Target, a SUKH superfamily protein from Micromonospora: MPLTDSVRRIAAVLGRLAPPYGPLELPPPVSLDESFDDIAPGYAEFLRLADGATCGSRGDIRLWSAASVRQTPWMADDLPGGDARWCAVADVLQNPVLVERATGEVWWFSDLNIVWYTDAELVSFAKLADDVAGFIDYLILGPGYVQHLSSGRDDPWLQALSSSEVGQHG

Starting binder, a 63-residue minibinder: GRKLFMQVLLVASPDEKDHEAKRAEARRIAEDLEARNMEVRVVEVEERNGSLRIFIKGKEKEN

The site on the target centred on the nonpolar side chains of W64, W74 and M75, alongside polar S65 and S68. It also took in acidic D51, D77 and D78, basic R62, and a loop bearing W116 and Y117. The binder faced it with three strands and their adjoining loops. All structures and binding outcomes here were computed rather than measured. Each design was made from, and compared with, the parent sequence, meaning the best one so far.

The first design was F5Y+R41A. Binder F5 had rested against target D78 and A120, and binder R41 against target W74. In complex with the target, the pair was predicted to be affinity-reducing. No reliable pose emerged, so neither the added hydroxyl nor the shortened side chain could be singled out.

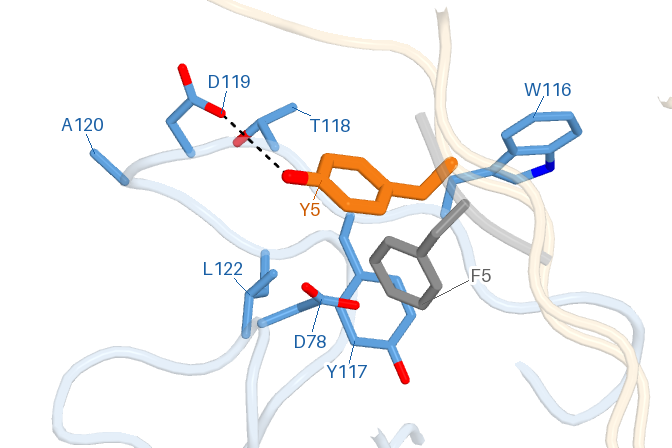
F5Y near target D78, Y117 and A120, with the old side chain gray, the new one orange and target residues blue. Only one of the repeated predictions is pictured each time, with dashes for its possible hydrogen bonds; only those that persist from model to model count as bonds in the text.

F5R+F55I replaced two binder rings: F5 in the first strand, and F55 in the third, which had lain among target W64, S68, T72, W74 and M75. The variant was modelled as a worse binder than the parent sequence. Its placement was uncertain, and lost aromatic packing at either position could have been responsible.

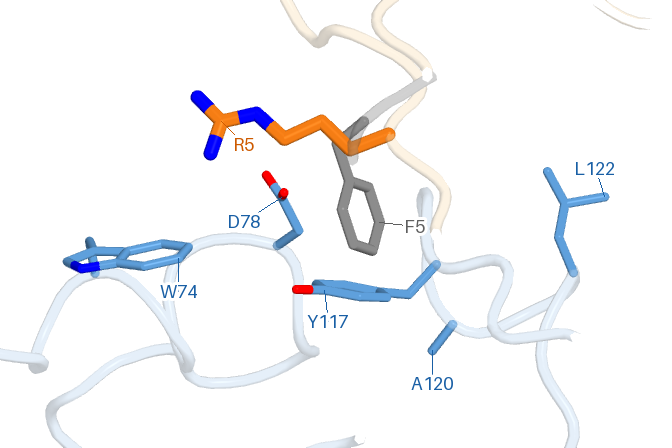
F5R with target W74, D78, Y117 and A120.

V45M lengthened a second-strand residue that had sat against target A67, S68 and Q71. Set against the parent sequence, its predicted binding was inferior. The new contacts could not be established, but a compact valine probably fitted against this target helix more easily than a long methionine.

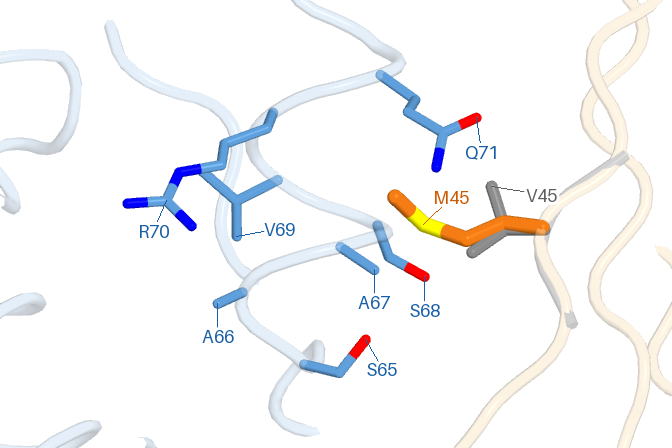
V45M laid onto the parent's pose, beside target A67, S68 and Q71.

R53P removed a third-strand arginine that had pressed against target R62, bringing two positive charges together. The computed verdict was stabilizing for binding. The proline only grazed target S68, so the gain likely came from relief of repulsion, perhaps helped by a stiffer backbone. R53P was carried forward into the parent sequence.

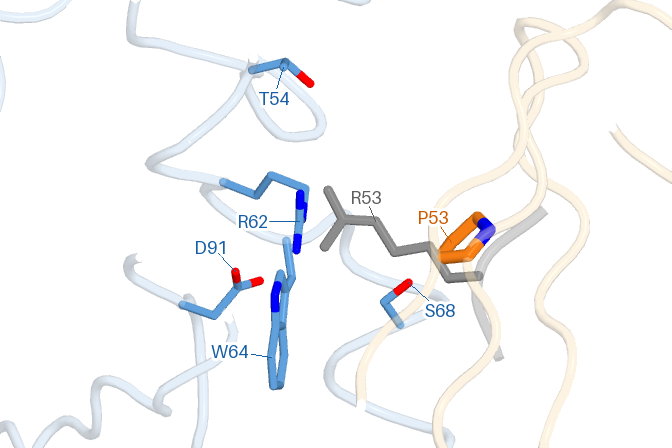
R53P with target R62, W64 and S68.

F5E put an acid in place of the binder ring that now lay against target D78 and Y117. This binder was predicted to underperform the parent sequence by a wide margin. No dependable pose was found, though glutamate would plausibly both give up the ring's packing and repel target D78.

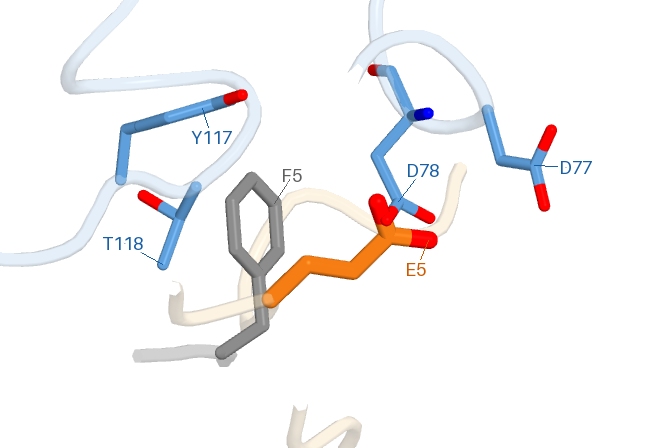
F5E laid onto the parent's pose, near target D77, D78 and Y117.

R41K exchanged one long basic side chain for another where the second strand met target W74. The prediction was an equivalent binder. Lysine still leaned on the tryptophan, suggesting that either residue could cover its ring. The parent sequence kept R41.

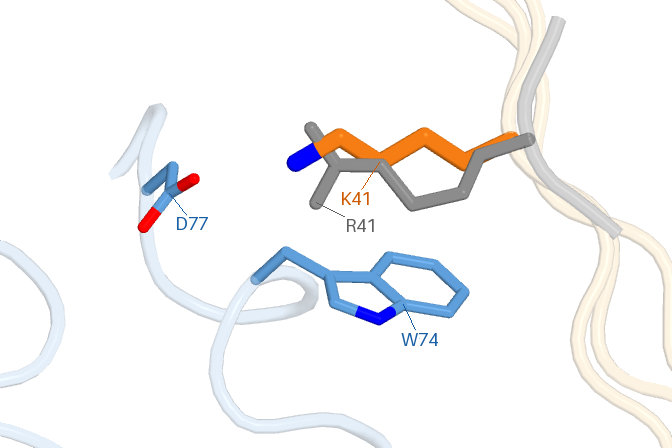
R41K with target W74 and D77.

L4N+R48K altered two separate patches. Binder L4 had only brushed target W116 and T118, while binder loop residue R48 had formed a salt bridge with target D51 and a hydrogen bond to the backbone of target P28. In the modelled complex, the pair was affinity-reducing. Binder N4 settled against target T118 and binder M6 gained contact with target V115, but K48 found no lasting partner. Losing arginine's branched, hydrogen-bonding tip was a likely cause, although it was not tested alone.

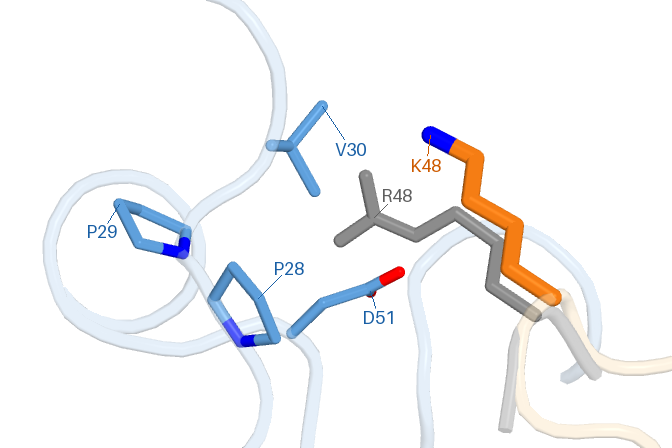
R48K with target P28, P29, V30 and D51.

E47T shortened a binder loop residue that had hydrogen-bonded to target S65 and S68. The variant was predicted to be a far worse binder than the parent sequence. It could not be placed with confidence; threonine presumably lacked the reach and the carboxylate to engage those serines.

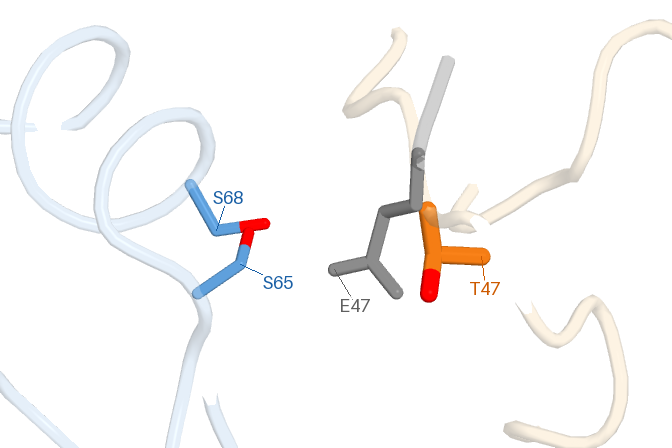
E47T laid onto the parent's pose, beside target S65 and S68.

L4D+R48M placed an acid at the light contact with target W116 and T118, and a neutral chain where arginine had held target P28 and D51. The computed verdict was strongly destabilizing for binding, with no trustworthy pose. Methionine could not form the salt bridge, and aspartate may have repelled target D119, but the two effects were not separated.

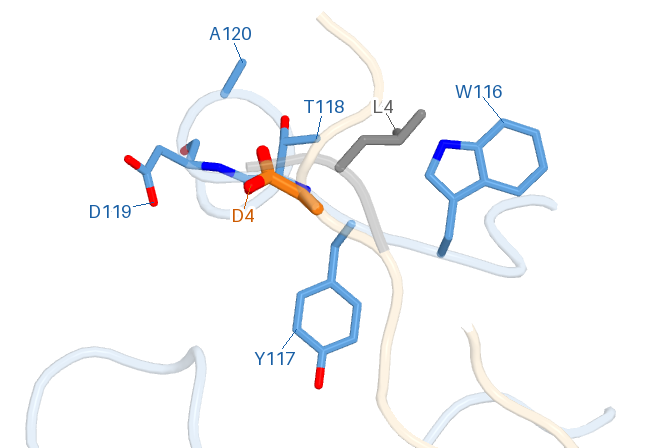
L4D laid onto the parent's pose, near target W116, T118 and D119.

Q7I introduced a branched, nonpolar side chain in the first strand, where glutamine had touched target M75. Against the parent sequence, its predicted binding was far inferior. The pose was unresolved, leaving only the guess that branching next to the backbone fitted this spot poorly.

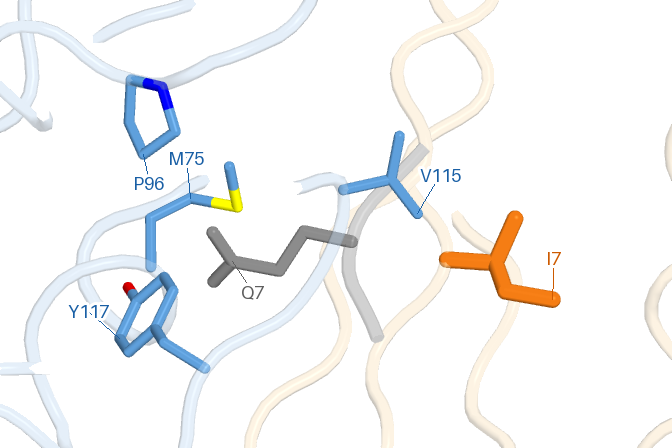
Q7I laid onto the parent's pose, among target M75, P96, V115 and Y117.

E47K reversed the charge of the binder residue that had accepted hydrogen bonds from target S65 and S68. This binder was expected to fall far short of the parent sequence. No clear pose resulted. Lysine's charged amine cannot accept hydrogen bonds, so this result and E47T both pointed to a need for the carboxylate.

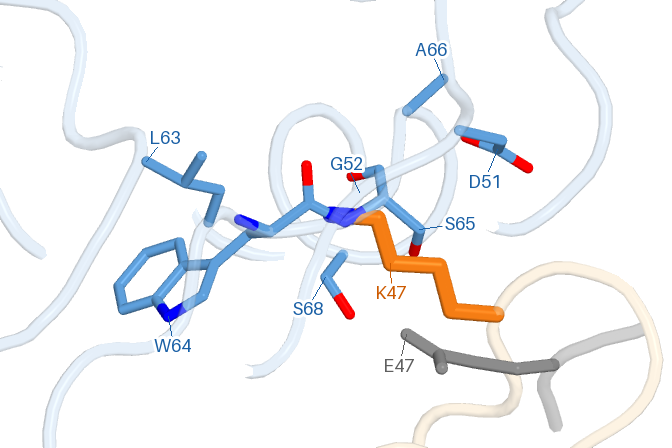
E47K laid onto the parent's pose, near target D51, S65 and S68.

R2E+F5I changed binder R2, which had skimmed target D119 and A120, and the ring lying against target D78 and Y117. The prediction was a severely impaired binder with no settled placement. An acid near target D119 or the loss of the flat ring could each have contributed.

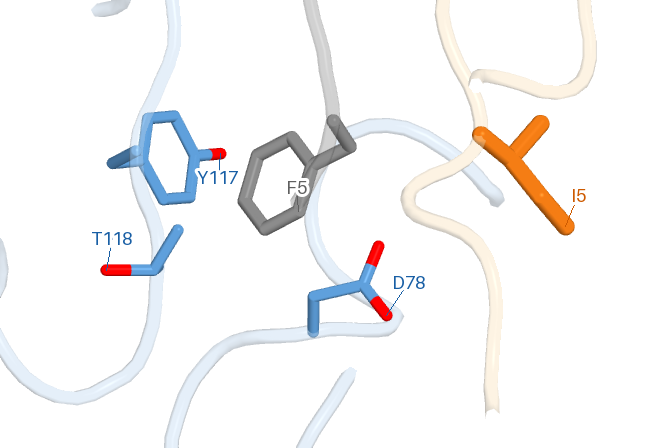
F5I laid onto the parent's pose, beside target D78, Y117 and T118.

F55I was next made alone, at a position then in contact with target W64, S68, T72 and W74. For the complex, it was computed to be strongly affinity-reducing. Although no firm pose was available, isoleucine was probably too small to span the two tryptophans. The substitution was thus harmful in the model even without F5R.

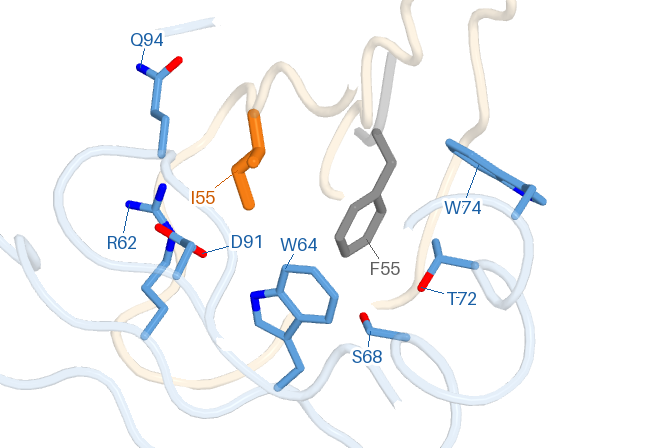
F55I laid onto the parent's pose, among target W64, S68, T72 and W74.

Q7M+V8A changed neighbours in the first strand. Binder Q7 had rested on target M75, and binder V8 had made only glancing contact with target Q94. The variant was modelled as a far better binder than the parent sequence. M7 reached target W64, M75, D91, Q94 and P96, while A8 remained marginal. Elsewhere, binder K57 gained contact with target M75, binder L9 left target W64 and D91, and binder E47 lost its hydrogen bond to target S68. Flexible, unbranched methionine seemed to fill a recess that glutamine and isoleucine could not, although alanine may have shared the credit. Both substitutions joined R53P in the parent sequence.

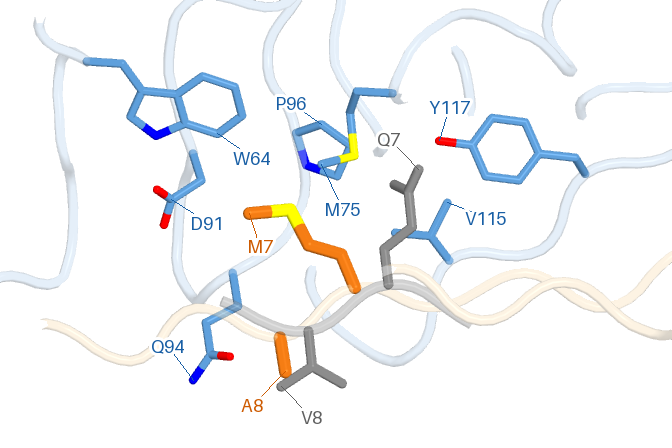
Q7M+V8A with target W64, M75, D91, Q94 and P96.

V43Q put a longer, polar side chain where a second-strand valine had met target W74. Compared with the new parent sequence, its predicted binding was far inferior. Glutamine still touched the tryptophan, but the pose shifted. Binder M7 lost target W64 and M75, and binder L4 traded target W116 for D78. Binder M6 and A8 gained contacts with target M75 and Q94, respectively, apparently too little to make up for unseating M7.

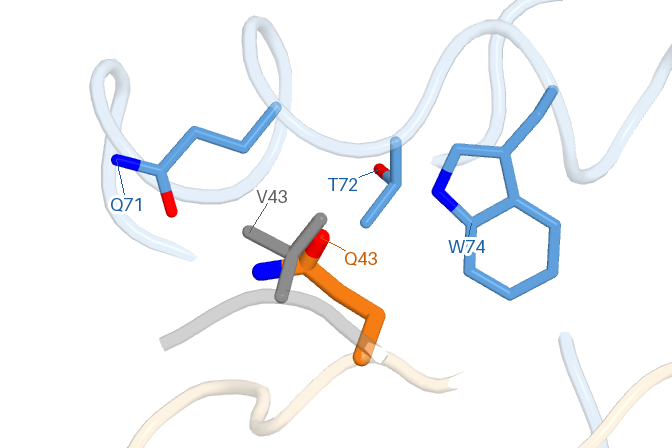
V43Q with target Q71, T72 and W74.

R41F replaced an arginine that by now both lay against target W74 and formed a salt bridge with target D77. The computed verdict was heavily destabilizing for binding. The variant had no reliable pose. Since lysine had been tolerated in an earlier parent sequence, a flexible, positive chain seemed to suit this position better than a neutral ring.

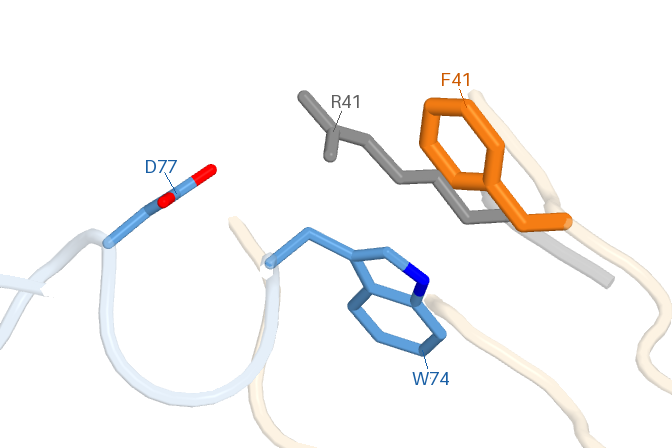
R41F laid onto the parent's pose, beside target W74 and D77.

G1M+A8V enlarged the binder's first residue and restored valine at position 8; the old residues had scarcely reached target D119 and Q94, respectively. The prediction was a greatly impaired binder that could not be placed reliably. Such faint contacts did not explain the loss. A small residue at position 8 may have mattered beside M7, but G1M prevented a clean test.

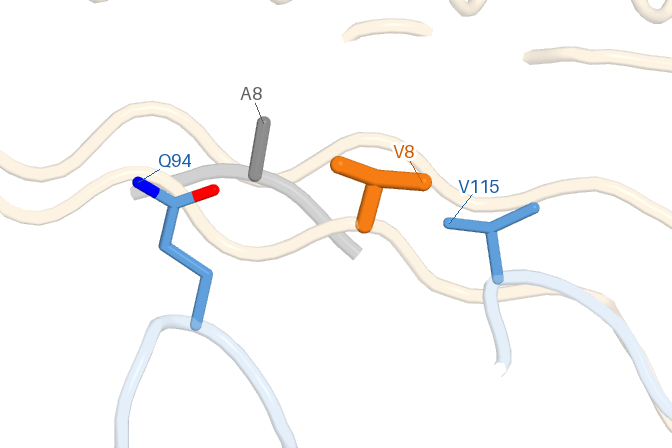
A8V with target Q94 and V115.

The best design overall was Q7M+V8A+R53P, predicted to bind far better than the start and modelled with a confident interface. Its sequence was: GRKLFMMALLVASPDEKDHEAKRAEARRIAEDLEARNMEVRVVEVEERNGSLPIFIKGKEKEN

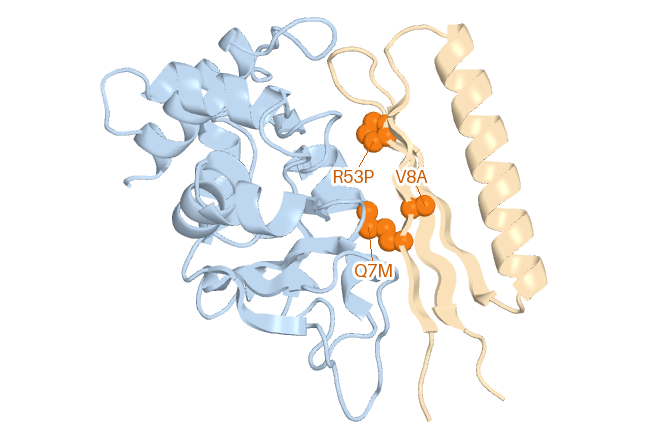
The whole final complex, with the target pale blue, the binder pale orange and the side chains of Q7M+V8A+R53P as orange spheres.

For this target, the predictions favored a closely fitted nonpolar centre. That meant an unbranched methionine at binder position 7 reaching target W64, M75 and P96, accompanied by alanine at 8, and phenylalanine at 55 against target W64 and W74. Compact valines were preferred at binder positions 43 and 45. Phenylalanine was preferred at 5, where every design that replaced it fared worse, though only F5E was tested alone.

Around that centre, the predictions favored complementary polar groups: binder E47 for target S65, binder R48 for target P28 and D51, and a long basic residue at binder position 41 for target W74 and D77. Binder K57 and K59 paired with target D78, and binder L9 made a backbone hydrogen bond to target Q94, but these were never varied. The models argued against a positive charge at binder position 53 facing target R62, where proline did better, and against an acid facing target D78. They also disfavored isoleucine at binder positions 7 and 55, and the longer side chains tried at 43 and 45.